User: The target is a PAAR motif protein: MGQPAAKQGDKIVGVDIHIVMVPTPAGEVPTPLPHPFAGTIDGGLSSNVKINGKPAATVSSTATNSPKHIPTPPGTRFQKQPTDKATIQMGSFTVKINGKQAARMGDVAMTCNDPTDAPMGTVVTVGAPTVMIG

The starting binder is a nanobody: QVQLVESGGRLVQTGGSLRLSCAASGDTSSIKVMGWFRQAPGKEREFVAAISWFNGNPYYADSVAGRFTISRDNAKNTVALQMNSLKPEDTAIYYCAASLDYPTYDDFDYWGQGTQVTVSS

The predicted pose of the binder on its target:
């Protein structure tokens, strides 16, 4: 069973872990808390292959989280400012676009996380599927 | 180090069903992807199916899509391949594979010994 091909404008969604600073009477405590990531695929796209009129996404395509992360309460600031970026990490074993694995719904993406980026994202396609990739 | 043990291969009739299982043991906490490859006599080893450990996302070769289903049990570090509507062309040794990174095809880190599936007409 195949999955819808991913393209510009599709989403990468997940839950990032970022360390936030939580105020206490004894001072701030670094605390890892969840931060919902919802990014739009907007970079590293095919220049010549389109899905529903949009450039196709592949491994290494990128997405921008919007709105940017804000510290999850009771945190008041980030220990390290999130990059608010995701990068598609894995794609089709059978279909390549410009030498890279074609991305499809369900593929894993790296998202910004503390202490380092982590594979916490999932590609979610939007609109009616027209091209299916296994 | 990871050890992979396949089971479930046997002789079945065309149109029949079979379930393969693969158990991973050893240092399994870093596995990112598990999958199945197969090799028929006189042919190159080919991709059959894979599953992402993070989110359970499956991948299938065109020749098996709609007939085979890969599944996982993270608690037991096992992956299974349910094979339905079997054809003589599915006759092969089926190998389990595991990767500690995100493979692009057959660049998996660990391989099992294989289990024979034979589909008779």
């Amino acid at each position: 069973m195949g999955q819808p091909a991913a393209k510009q404008g599709d989403k990468i969604v997940g839950v990032d872990i970022h360390i936030v600073m939580v105020p206490t009477p004894a001072g701030e405590v670094p605390t890892p808390l969840p931060h919902p990531f919802a990014g739009t695929i907007d970079g590293g796209l095919s220049s010549n292959v389109k899905i529903n009129g949009k450039p196709a996404a592949t491994v290494s395509s990128t997405a921008t989280n919007s709105p940017k992360h804000i510290p999850t309460p009771p945190g008041t600031r980030f220990q390290k400012q999130p990059t608010d970026k995701a990068t598609i990490q894995m794609g089709s074993f059978t279909v390549k676009i410009n030498g890279k694995q074609a991305a499809r719904m369900g593929d894993v993406a790296m998202t910004c996380n503390d202490p380092t980026d982590a594979p916490m994202g999932t590609v979610v396609t939007v609109g009616a599927p027209t091209v299916m990739i296994g | 180090q990871v050890q992979l043990v396949e089971s479930g291969g046997r002789l079945v009739q065309t149109g029949g069903s079979l379930r393969l299982s693969c158990a991973a043991s050893g240092d399994t906490s870093s596995i990112k992807v598990m999958g199945w490859f197969r090799q028929a006599p006189g042919k190159e080893r080919e991709f059959v199916a894979a599953i992402s450990w993070f989110n359970g996302n499956p991948y299938y070769a065109d020749s098996v899509a709609g007939r085979f289903t890969i599944s996982r049990d993270n608690a037991k570090n096992t992956v299974a391949l349910q094979m339905n509507s079997l054809k003589p062309e599915d006759t092969a040794i089926y190998y389990c594979a595991a990767s500690l990174d995100y493979p692009t095809y057959d660049d998996f880190d660990y391989w099992g010994q294989g289990t024979q599936v034979t589909v008779s007409s």

Where does it sit?

Reply: It covers a patch of strands and loops around target M90 and F93. Binder CDR2 reaches target R104 and G106 to V108, while CDR3 meets target Q89, M90, F93 and Q101. Numbering is sequential along each chain. All structures and binding changes here are computed, not measured.

User: Rate F54S as a modification to the nanobody.

Reply: Beneficial, most likely, by prediction. In CDR2, F54 lies against target V108, P119 and M120, whereas serine only grazes that patch. Elsewhere, binder T104 gains a backbone hydrogen bond to target Q101, so removing the ring may let the nanobody settle better. This becomes the current lead.

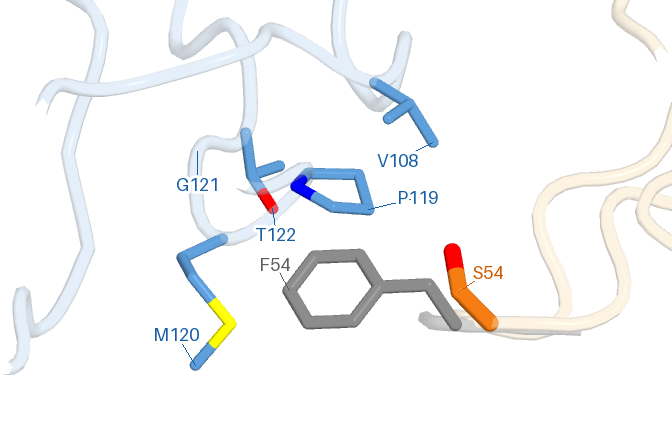
F54S beside target V108, P119 and M120, with the old side chain gray, the new one orange and target residues blue. Each close-up shows one of several predicted models, with close polar atoms joined by dashes; only those that persist from model to model count as bonds in the text.

User: Does a version with V33P, Y59I, Y102V and T104V improve on the current lead?

Reply: No, predicted binding declines sharply. In the lead, binder V33 and Y102 touch target M90, and T104 meets target Q101. Binder Y59 lies along target M90 to F93 and hydrogen-bonds to D107, which isoleucine's side chain cannot do. The variant has no reliable placement, and no single replacement can be blamed.

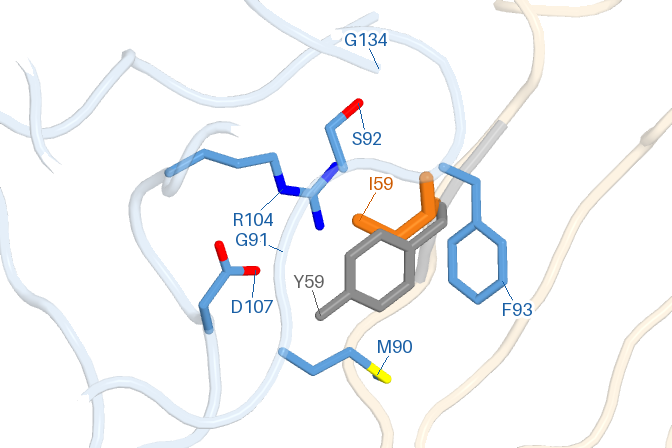
Y59I laid onto the earlier design's pose, near target M90, F93 and D107.

User: Is P103V with T104S an upgrade?

Reply: No, it's a large predicted downgrade, with no dependable pose. Both original CDR3 residues make backbone hydrogen bonds to target Q101, and P103 rests on target F93. Proline's rigidity may hold the loop in shape for those contacts.

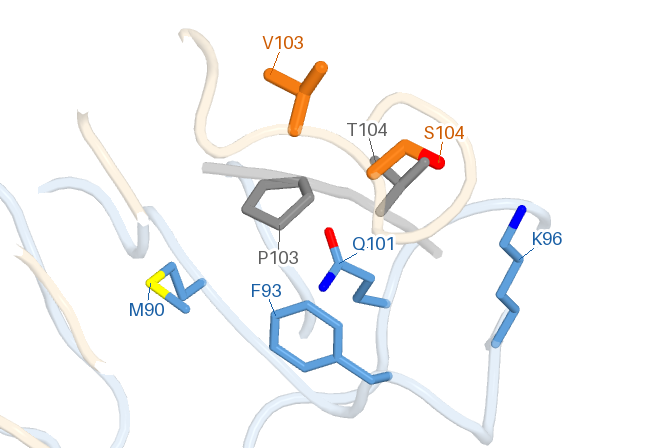
P103V and T104S near target F93 and Q101.

User: Rate N55G with Y59H: helps, hurts, or neutral?

Reply: Hurts badly, in the model. Binder N55 hydrogen-bonds to the backbone of target G106, and glycine has no side chain to offer. Histidine may be too short to replace Y59's bond to target D107. Both are inferences, as the variant's position is uncertain.

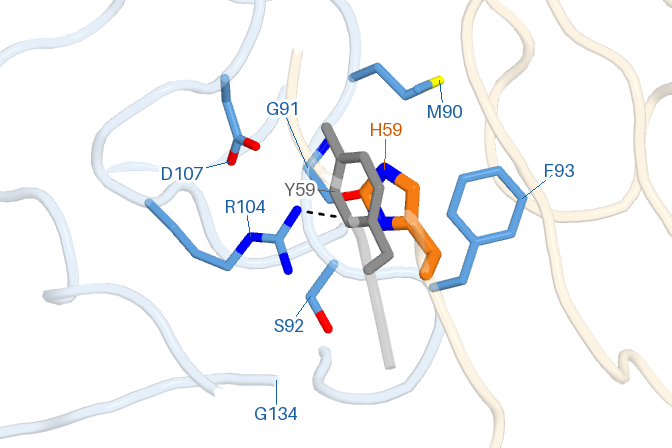
Y59H near target F93, R104 and D107.

User: How do S30R, S52R, Y102F and T104G rate together?

Reply: Very harmful, most likely, with no convincing pose predicted. Binder S30 has no steady contact, but S52 sits just off target M90 and V108, where arginine may not fit. The CDR3 residues facing target Q89 and Q101 change too, so the cause is unresolved.

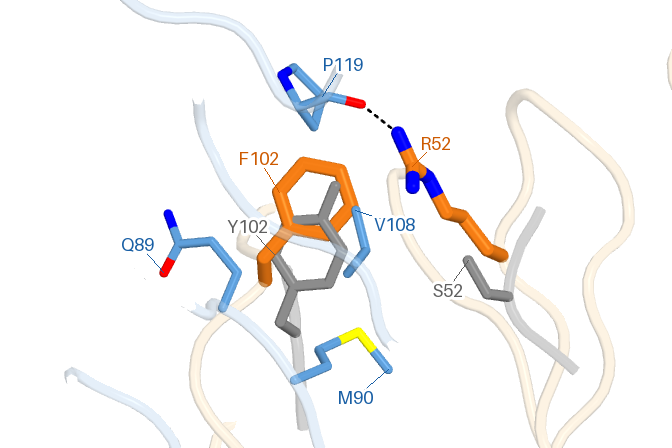
Y102F and S52R near target Q89, M90 and V108.

User: Does binding improve with S30R, N55D, Y102G and T104S?

Reply: No, it is expected to fall steeply, and no clear placement emerges. Glycine removes the ring lying on target Q89 and M90, while aspartate loses asparagine's hydrogen-bond donor beside target G106. Either could contribute.

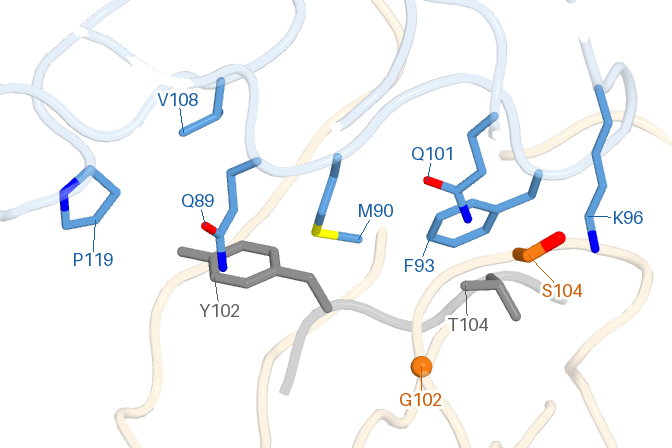
T104S and Y102G near target Q89, M90 and Q101.

User: Is N57T an upgrade over the current lead?

Reply: No, it's a predicted downgrade. In CDR2, N57 hydrogen-bonds to target Q3, R104, D107 and the G106 backbone. Threonine keeps only the G106 contacts, probably because its polar group has less reach. Binder F47 also loses target T94, and binder Y59 loses target S92.

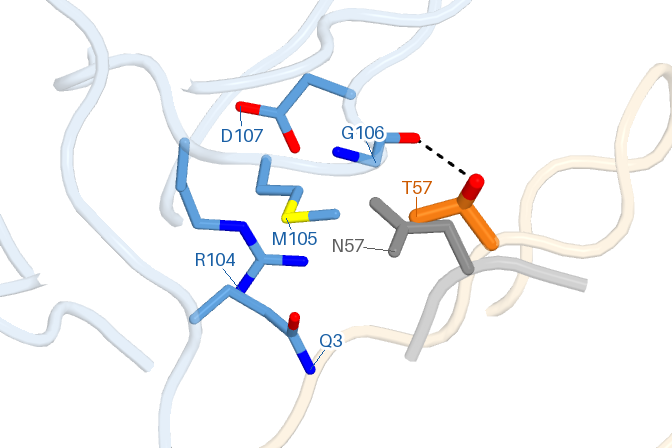
N57T near target Q3, R104, G106 and D107.

User: Do N55S, N57V, Y59R and T104G help, hurt, or neither?

Reply: They hurt greatly, by prediction, leaving no trustworthy pose. Three CDR2 residues that bond to target G106 or D107 change at once. Valine's side chain cannot hydrogen-bond, and the new arginine may be repelled by target R104.

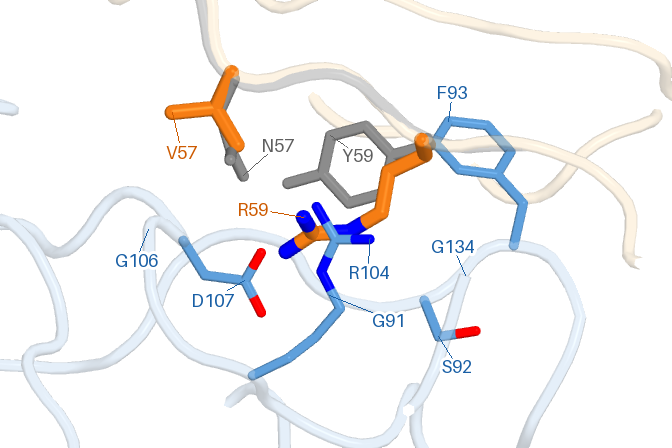
Y59R and N57V laid onto the earlier design's pose, near target R104, G106 and D107.

User: Rate Y102W with T104R.

Reply: Beneficial, most likely, according to the model. Tryptophan keeps tyrosine's contacts with target Q89 and M90 and extends to V108 and P119, a largely nonpolar surface suited to a broad ring. Binder R104 retains the backbone bond to target Q101, adds hydrogen bonds to Q101 and the Q89 backbone, and leans on target V59. Their separate contributions are unknown, and both enter the current lead.

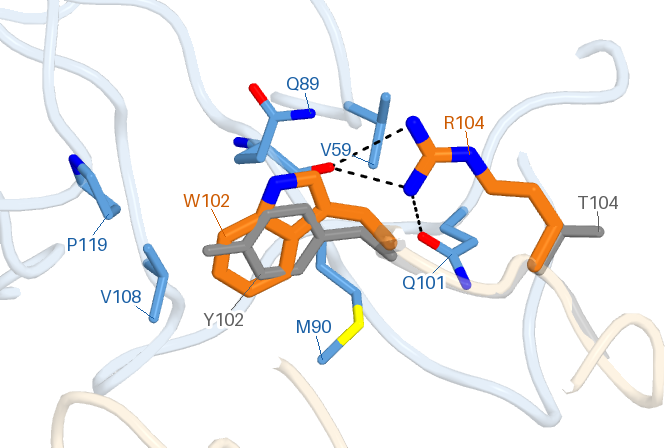
T104R and Y102W near target V59, Q89, M90, Q101 and V108.

User: Does the version with S52T, P58L, W102Y and P103D bind better?

Reply: No, computed binding drops far, with no settled pose. The smaller ring may give up tryptophan's reach, and aspartate puts a charge where P103 meets the nonpolar target M90 and F93. Replacing binder P58 could also disturb its backbone bond to target R104.

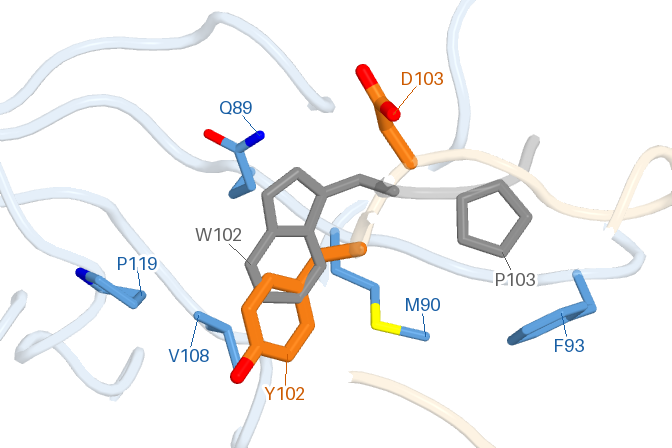
W102Y and P103D near target M90, F93 and V108.

User: Are A50R, N57Q, Y59V and P103V an upgrade?

Reply: No, they're a severe predicted downgrade. Binder A50, Y59 and P103 all touch target F93. Arginine may crowd that ring, while valine at 59 cannot bond to target D107, though there is no reliable pose to confirm either.

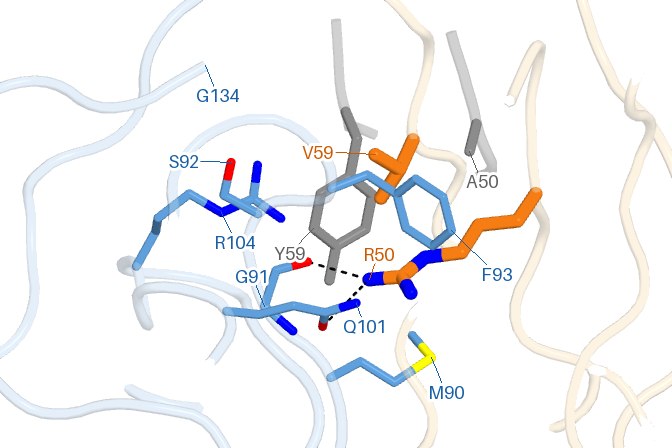
Y59V and A50R near target M90, F93 and R104.

User: Rate S30R, S52P, S54V and Y105G: helps, hurts, or neutral?

Reply: Helps, by prediction, and all four join the current lead. In CDR2, P52 nestles against target M90 and V108, and V54 against V108, where the serines hardly reach. Binder R30 makes no steady contact, G105 gives up most of tyrosine's contact with target F93, and N57 loses its bonds to target R104 and D107. The added nonpolar packing plausibly outweighs those losses, but this round isolates no replacement.

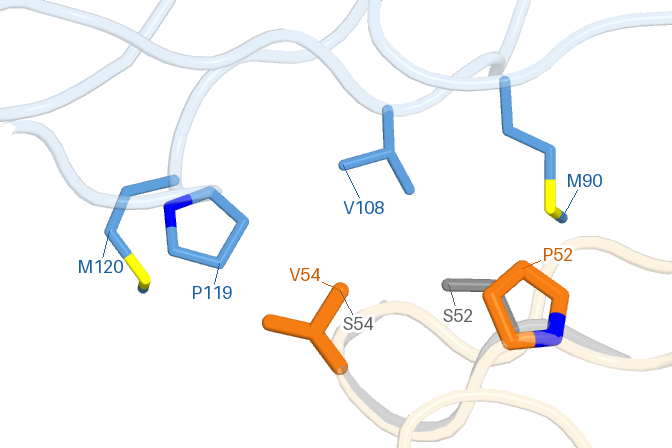
S52P and S54V near target M90, V108 and P119.

User: How does Y59P with R104V rate?

Reply: Very harmful, most likely, and the model cannot place it with confidence. Proline removes Y59's aromatic surface and its bond to target D107. Valine lacks the length and polar tip with which binder R104 reaches target Q89 and Q101.

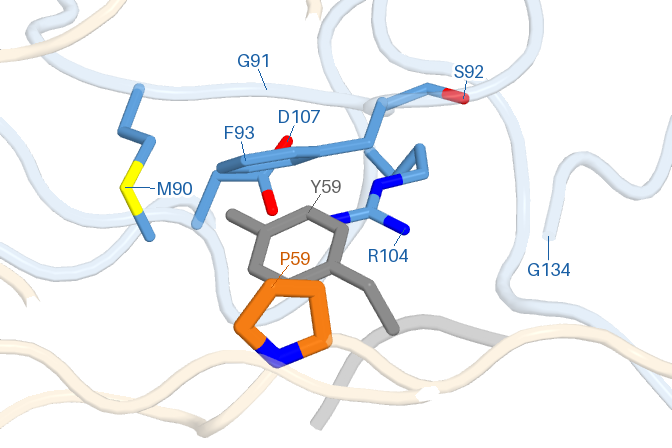
Y59P near target M90, F93 and D107.

User: Does F108I improve binding over the current lead?

Reply: No, predicted binding declines greatly. In CDR3, F108 presses on target F93, while isoleucine finds no lasting contact. Binder P52 also loses target M90, and binder R104 loses its backbone bond to target Q101, suggesting that the ring supports the wider interface.

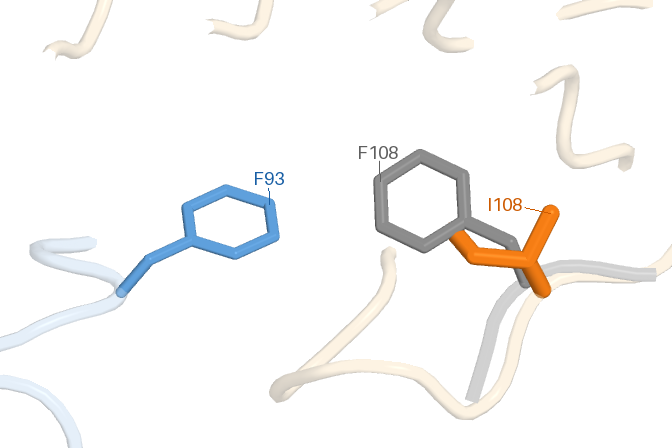
F108I beside target F93.

User: Is V54F with W102F an upgrade?

Reply: No, it's a large computed downgrade. Binder position 54 trades target V108 for P119, and F47 loses target T94, yet F102 touches the same four residues as tryptophan. The contacts alone don't explain so large a drop, although the first round also disfavors phenylalanine at 54.

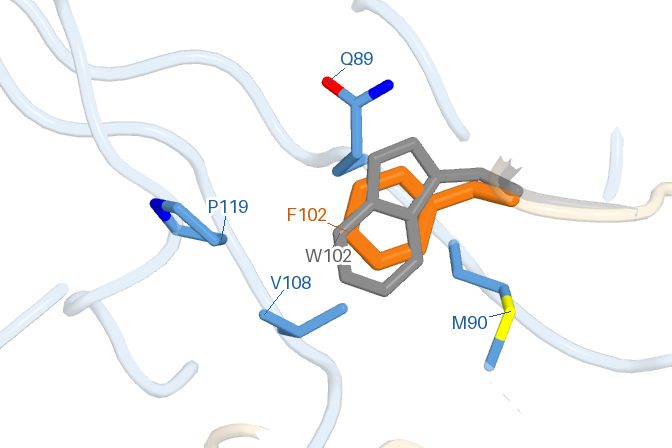
W102F near target Q89, M90, V108 and P119.

User: Does W102L help, hurt, or neither?

Reply: It hurts severely, by prediction, and leaves no credible pose. Tryptophan spans target Q89, M90, V108 and P119. Leucine is also hydrophobic, so this position probably needs a broad, flat surface as well.

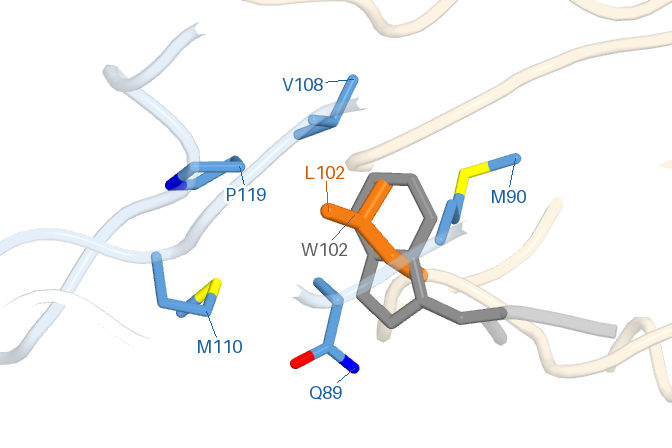
W102L near target Q89, M90, V108 and P119.

User: Which design comes out best?

Reply: The one carrying S30R, S52P, F54V, Y102W, T104R and Y105G, which has a confidently modelled interface and far better predicted binding than the start: QVQLVESGGRLVQTGGSLRLSCAASGDTSRIKVMGWFRQAPGKEREFVAAIPWVNGNPYYADSVAGRFTISRDNAKNTVALQMNSLKPEDTAIYYCAASLDWPRGDDFDYWGQGTQVTVSS

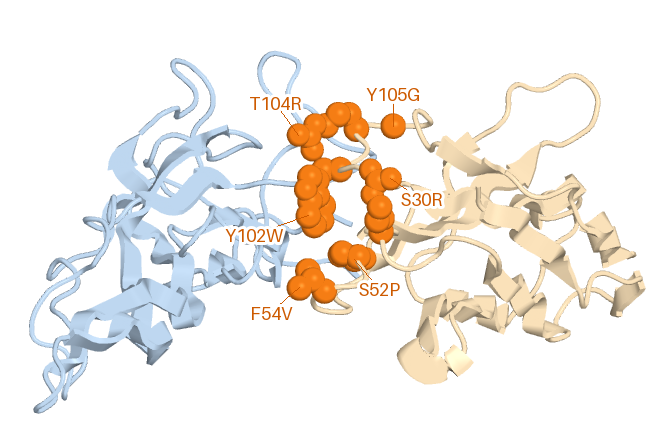
The final complex, with the target pale blue, the binder pale orange and side chains that differ from the start as orange spheres.

User: What does this target want from a binder?

Reply: The predictions favor nonpolar cover for two neighboring patches. Binder F47, A50, Y59, P103 and F108 surround target F93. Target M90 and V108 suit a broad aromatic at binder 102 and compact residues at 52 and 54. Hydrogen bonds border these patches: binder N55 and N57 to target G106, binder Y59 to target D107, and binder R104 to target Q89, K96 and Q101.

Single replacements argue against phenylalanine at binder 54, threonine at 57, leucine at 102 and isoleucine at 108. The predictions also favor keeping binder Y59 and P103, since every variant changing either fares far worse, though always alongside other replacements.